Design review: a minibinder for a universal stress protein

A proline just ahead of the last strand marked the binding site on this target, a universal stress protein from Betaproteobacteria. The strand offered backbone for pairing, with hydrophobic side chains around it. All structures and binding outcomes described here were computed, and none was measured.

Target: MAETRSNATGRKTLAEVEMRKILVPIDGSDAALRALAHAVELARAAGAKIVMVNVQQTLERWYAGGLLNNEALTHLRQQGEADGAKARALVDAAGLTYEFDVLFGQPGEVIARVAKEQSCIGIVMGARGLSDLDHLFLGSTAHKVIQLAEAPVTLVK

Starting binder, 74 residues: MKKVKSVELKDGKIFIRLEGDDSVMIIPLRPSEMTPIGQLLKIKQGFDILGVDFEDYSFIIDPEKELIIAILKQ

The two are predicted to dock like this:
């Protein structure tokens, strides 16, 4: 039983300082959903909330000719929301506290930055063809996250 | 009850695997964290996330050989 104790003033200060966050990148793939399912189990064990991010990659060519206008951003945000629909349903069904946001930029860099900015205790993401210590293929996003992240990164098959 | 399969140090990173689990946790180490005490602190952080009780294990750490052995206590 995880109970917060009220102090003499009636405030629940201990609960407020003990919030933990696990970051899970979401791209609409089944691999991301398997990683999310794993992260749900870690979050239960750690007493953590799930922070999900979808990163819509923006490219230099989007600035040429006004391609990064309000209409383009609306389209990208709609894609990100769609990519996250199954993930949000999964965490809702698990009964866990969560956040979900659509962000823009280079995926690996954005993920590492969010983990640091939100003081996430870990990052959980999918991987294909992973084996333990060898120089194995990783997706470009996972590779970049492992290079940049200061928090532990759990790779899920 | 989660049991640790291995804890390994390679290329400035700690790799933690659990029995019956196909995932791997990778913990980066800064140069200042390569000491035995630094490594133990990072392992404890990883165990907390994984739901492993750090006090259930003893450790042998040899930084010169890049060796970590996690031993389940009786």
């Amino acid at each position: 039983m995880a109970e917060t104790r009220s102090n003499a003033t009636g405030r629940k200060t201990l609960a407020e300082v003990e919030m933990r966050k696990i970051l899970v990148p979401i791209d609409g793939s089944d691999a991301a959903l398997r990683a999310l399912a794993h992260a749900v189990e870690l979050a239960r064990a750690a007493g953590a909330k799930i922070v999900m991010v979808n990163v819509q990659q923006t490219l230099e060519r989007w600035y040429a000719g006004g391609l990064l206008n309000n209409e383009a951003l609306t389209h990208l945000r709609q894609q990100g929301e769609a990519d996250g629909a199954k993930a949000r349903a999964l965490v809702d069904a698990a009964g866990l506290t969560y956040e979900f946001d659509v962000l823009f930029g280079q995926p690996g860099e954005v993920i590492a930055r969010v983990a640091k900015e939100q003081s996430c205790i870990g990052i959980v993401m999918g991987a294909r063809g992973l084996s333990d210590l060898d120089h194995l293929f990783l997706g470009s996003t996972a590779h970049k996250v492992i290079q940049l992240a200061e928090a532990p990164v759990t790779l899920v098959k | 009850m989660k049991k640790v399969k291995s804890v390994e140090l390679k290329d400035g990173k700690i790799f933690i695997r659990l029995e019956g689990d196909d995932s791997v946790m990778i913990i980066p180490l800064r140069p200042s964290e390569m000491t035995p005490i630094g490594q133990l602190l990072k392992i404890k952080q990883g165990f907390d996330i994984l739901g492993v009780d750090f006090e259930d294990y003893s450790f042998i750490i040899d930084p010169e050989k890049e060796l970590i052995i996690a031993i389940l206590k009786q």

That proline, target P152, lay against M25 and I27 in the binder's third strand. Binder V24 and I26 made backbone hydrogen bonds with target L155 and V153, respectively, and the I26 side chain rested on target I146 and L155. Each design added swaps to the template, meaning the best binder so far. Swaps always name binder positions.

Design 1. The E8D+D11V+F15E variant was predicted to bind worse than the starting template. Binder E8 and F15, on the first and second strands, had both leaned on target L133, and neither replacement did. Binder K13 also lost target I146, while loop position 11 stayed off the interface. Trading an aromatic ring for a charge beside a leucine was a plausible cost.

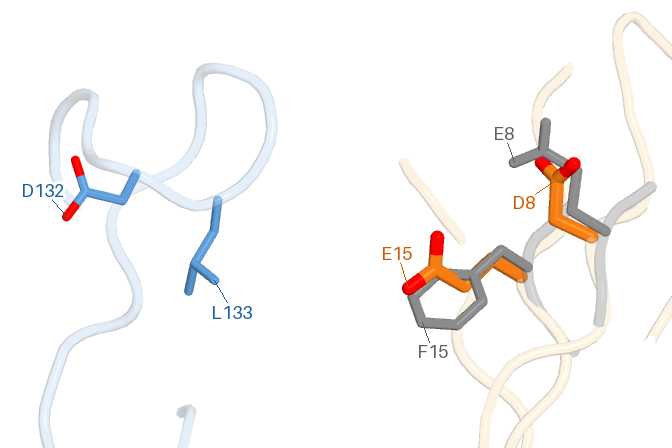
F15E and E8D near target D132 and L133, with old side chains gray, new ones orange and target residues blue. Each close-up shows one of several predicted models, with close polar atoms joined by dashes; some don't hold up in repeat predictions, and the text doesn't count them.

Design 2. As a result of D22I+M25R, predicted affinity fell sharply. Binder D22, in a loop, had only grazed target K157, whereas M25 had covered target P152. The variant could not be placed reliably. A charged arginine may have suited the nonpolar proline ring poorly, though the swaps were not tested apart.

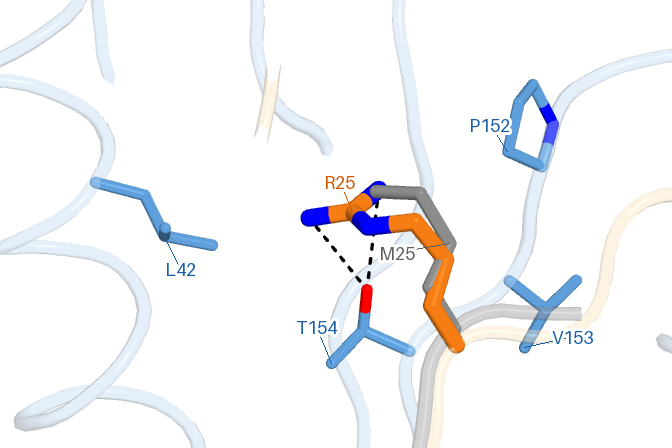
M25R with target L42, P152, V153 and T154.

Design 3. Following F15W+R17M+D48T, modelled binding was greatly reduced. On the binder's second strand, F15 had met target L133 and R17 target D132, while D48 in the helix had brushed target R20 and A46. No dependable complex emerged, so crowding by tryptophan and the loss of a positive charge near D132 remained conjectures.

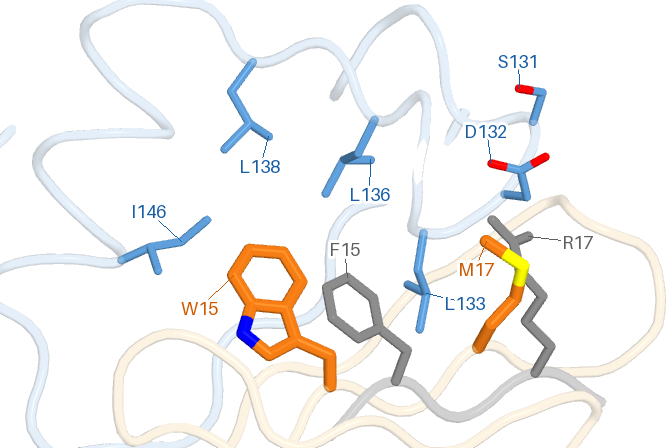
R17M and F15W with target D132, L133, L136 and neighbors.

Design 4. The binder with Q39I+Q45E was predicted to outbind the template and replaced it. Both positions sat in the binder's helix, and neither held a lasting target contact before or after. The contacts did not explain the gain.

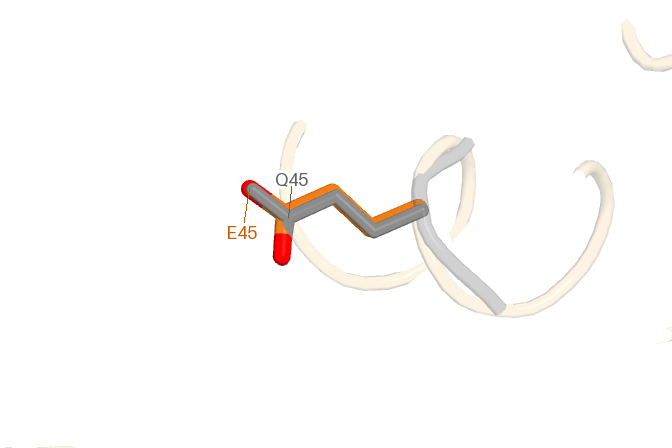
Q45E, with no target residue close enough to draw.

Design 5. The E8A+S23D+I26L variant was predicted to bind far worse. In this template binder E8 no longer engaged the target, but loop residue S23 hydrogen-bonded to target H38 and touched V156, and binder I26 sat on target I146 and L155. The variant had no reliable placement. Adding charge at 23 or moving the side-chain branch at 26 could have disturbed the paired strand.

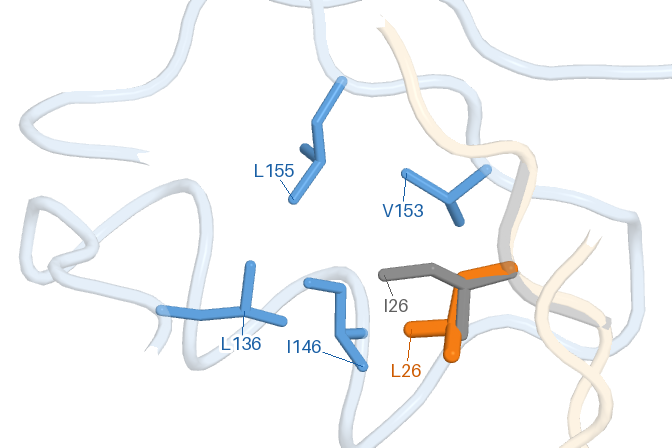
I26L laid onto the template's pose, with target L136, I146, V153 and L155.

Design 6. As a result of E8L+I26V, computed affinity dropped steeply. Binder position 8 stayed out of contact. V26 kept the backbone bond to target V153 and still met L155, but, one carbon shorter than isoleucine, it no longer reached target I146. That lost hydrophobic contact was the likeliest cause.

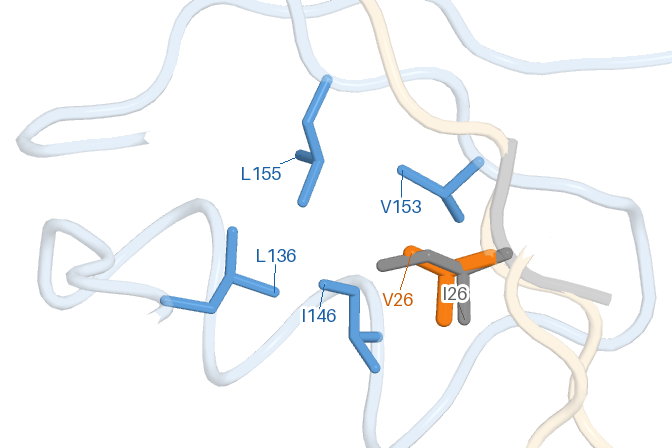
I26V with target L136, I146, V153 and L155.

Design 7. Following R17Y+D21N+D22N, predicted binding was reduced. Binder R17 had formed a salt bridge with target D134 in this template, and tyrosine instead lay against target L133. In the binder's loop, position 21 shifted from grazing target H38 to grazing L130, N22 gained a backbone bond to target K157, and S23 lost its bond to H38. The new contacts apparently did not repay the lost polar ones.

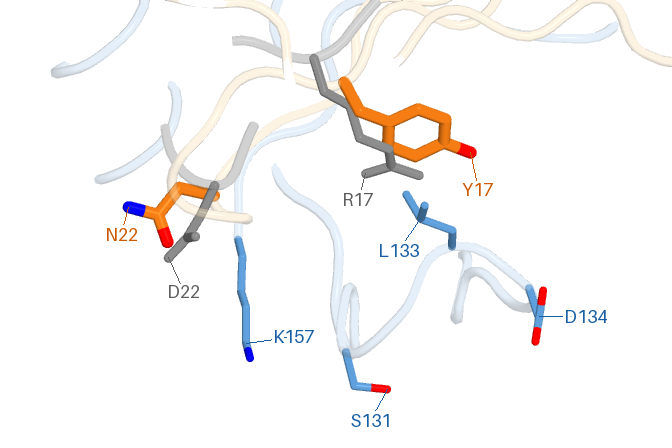
D22N and R17Y with target S131, L133, D134 and K157.

Design 8. The binder with E8D+I49T+L50V fell far short of the template in predicted binding. Binder E8 had made no stable contact, while in the helix I49 had rested on target I121 and L50 had skimmed target L42. The variant's position was uncertain, but a polar threonine and a shorter valine may have weakened this hydrophobic flank.

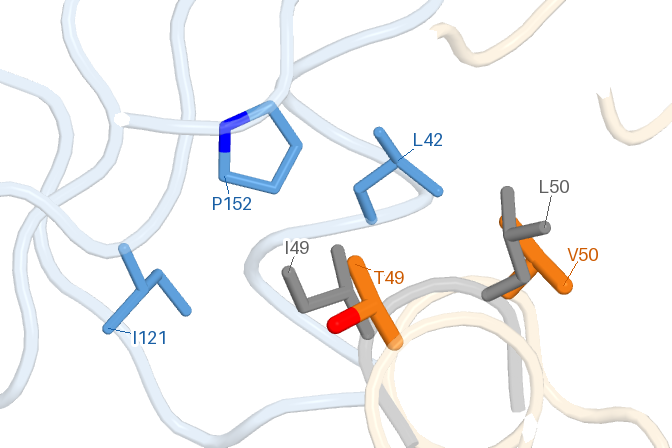
I49T and L50V with target L42, I121 and P152.

Design 9. The E8K+M25S variant was predicted to bind much worse. Binder K8 reached target L133, and S25 hydrogen-bonded to target T154. However, position 25 no longer covered target P152, and binder S23 lost its bond to target H38. A small polar side chain seemed a poor substitute for methionine's nonpolar surface.

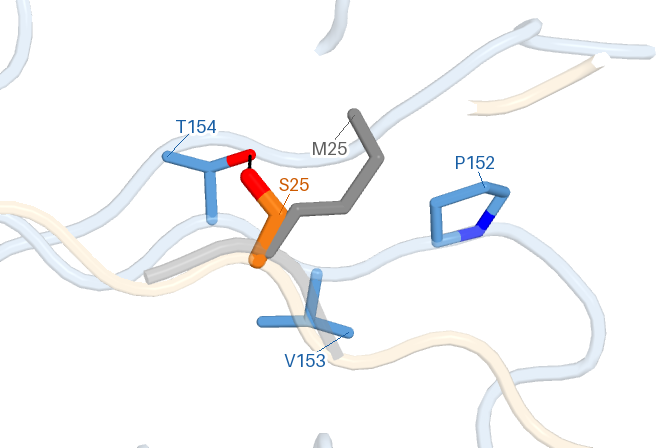
M25S with target P152, V153 and T154.

Design 10. As a result of V24I+D56K+I69E, predicted affinity increased, and this design became the template. Binder I24 kept valine's backbone bond and side-chain contact with target L155 and also reached target L130. K56, in a binder loop, and E69, on the fifth strand, stayed off the interface like their predecessors. The added hydrophobic reach was a plausible explanation, though it was not isolated.

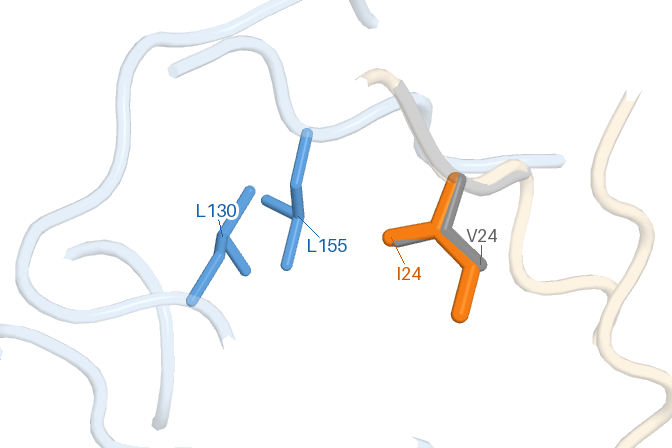
V24I with target L130 and L155.

Design 11. Following I26R+P28L+D48E, modelled binding was severely reduced. In the template, binder I26 had met target I146 and L155, P28 had lain against target E150 and A151, and D48 had formed a salt bridge with target R20. No trustworthy complex resulted. Placing arginine's charge among the hydrophobic residues around position 26 was the chief suspect.

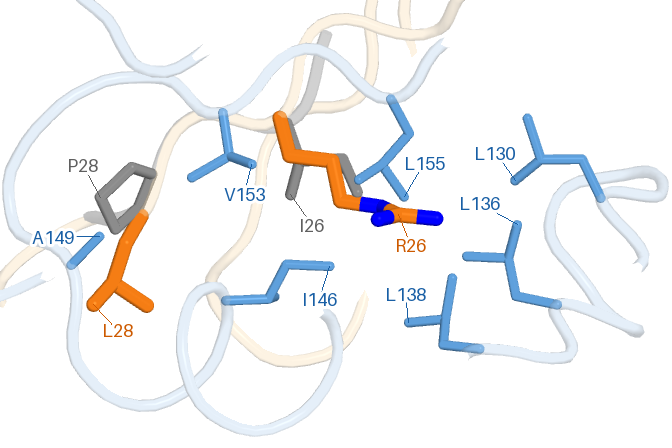
I26R and P28L laid onto the template's pose, with target I146, A149, V153, L155 and neighbors.

Design 12. The binder with D21R+I26A+P28G was predicted to underperform the template by a wide margin. Binder D21 had only brushed target H38, so the strand swaps seemed more consequential. Alanine lacked isoleucine's reach toward target I146 and L155, and glycine removed a rigid ring beside target E150 and A151. The variant's own contacts could not be established.

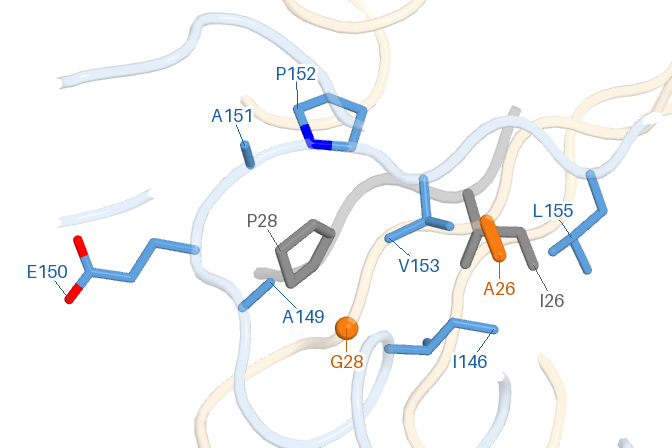
I26A and P28G with target I146, E150, A151, L155 and neighbors.

Design 13. The I24P+M25F+P28N variant was predicted to bind far worse. All three swaps fell on the binder's pairing strand, which had met target L130, L155, P152, E150 and A151 at these positions, and no convincing binding mode remained. Proline, lacking a backbone amide hydrogen, probably disrupted the pairing with L155, leaving the other swaps hard to judge.

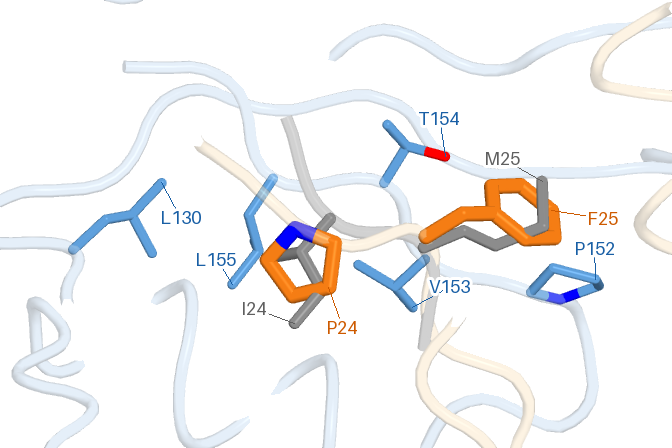
I24P and M25F laid onto the template's pose, with target L130 and P152 through L155.

Design 14. As a result of K13R+D22G+I26L, computed affinity decreased sharply. R13, on the binder's second strand, stayed on target I146 and added a hydrogen bond to its backbone, and binder L26 kept isoleucine's partners. Binder G22 loosened from target K157, and P28 lost target A151. These modest changes did not fully explain the drop, although leucine's shape or a more flexible loop may have contributed.

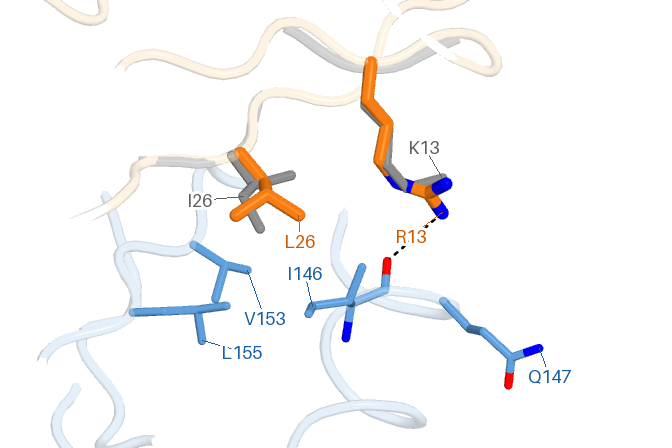
I26L and K13R with target I146, Q147, V153 and L155.

Design 15. Following D21N+I24Y, predicted binding was much reduced. Binder N21 still grazed target H38, and D22 gained a backbone bond to target K157. Binder Y24 kept the backbone pairing, but its side chain left target L130 and L155 for L136. The ring was probably too large for the space that valine and isoleucine had occupied.

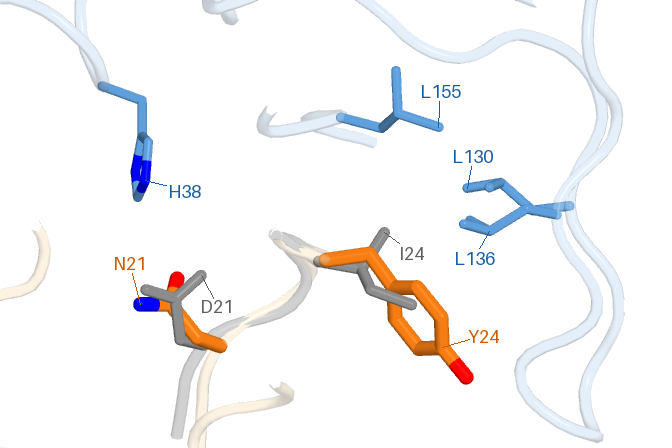
I24Y and D21N with target H38, L130, L136 and L155.

Design 16. The binder with P28R+R30K+I49V was predicted to outbind the template and was carried forward. Where proline had rested on target E150 and A151, binder R28 lay along target Q147 and hydrogen-bonded to the backbone of Q147, L148 and A149. A target helix ended there, and its free carbonyls probably suited arginine. In a binder loop, K30 formed a salt bridge with target E150 that R30 had not. Binder V49 kept target I121, and E45 gained target P152. The new polar contacts likely helped, but their shares were not separable.

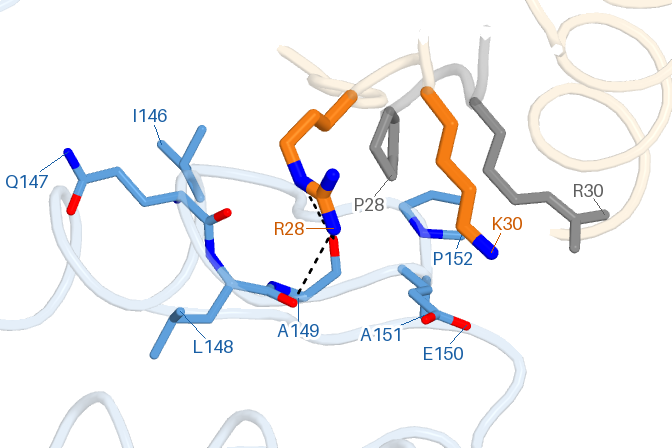
P28R and R30K with target I146 through P152.

Design 17. The K30N+L50E variant was predicted to bind far worse. Neutral asparagine could not keep binder K30's salt bridge with target E150, and glutamate put a charge where binder L50 had skimmed target L42. With no reliable complex to inspect, either swap could have been responsible.

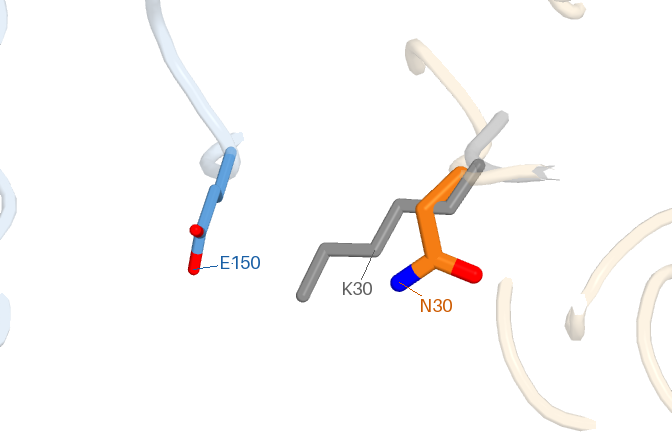
K30N laid onto the template's pose, with target E150.

Design 16 was the best overall, carrying V24I+P28R+R30K+Q39I+Q45E+I49V+D56K+I69E. It was predicted to bind far better than the starting binder, and its interface was modelled with confidence.

Final binder: MKKVKSVELKDGKIFIRLEGDDSIMIIRLKPSEMTPIGILLKIKEGFDVLGVDFEKYSFIIDPEKELIEAILKQ

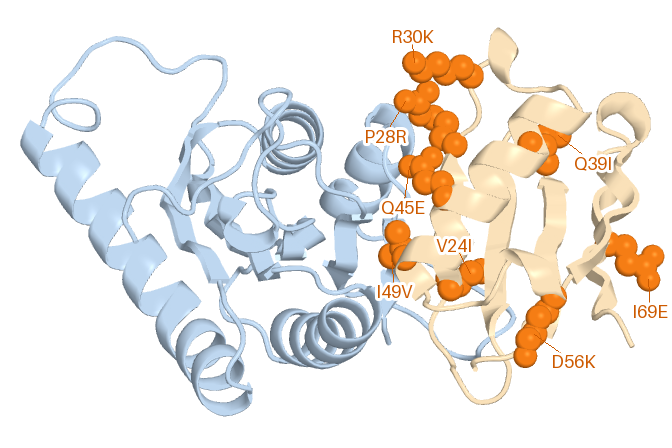
The final complex, with the target pale blue, the binder pale orange and side chains that differ from the start as orange spheres.

The predictions favored a binder strand paired with target V153 and L155 and lined with closely fitting nonpolar side chains: isoleucine at 24 against target L155, methionine at 25 and isoleucine at 27 over target P152, and isoleucine at 26 reaching target I146. Every design that replaced binder M25 or I26 fared far worse, even with leucine or valine at 26, although other swaps always came along.

Around that strand, the predictions favored binder S23 bonded to target H38, arginine at 28 against the end of the target helix, and lysine at 30 beside target E150. Binder K13 stayed on target I146, and the binder's helix did best with valine or isoleucine at 49, facing target I121, and leucine at 50. The changes to avoid, all seen in combination, were proline or a bulky ring at 24, charged or smaller residues at 25 and 26, and polar residues at 49 and 50. Extra hydrogen bonds did not rescue designs that gave up the nonpolar contacts at 24 or 25.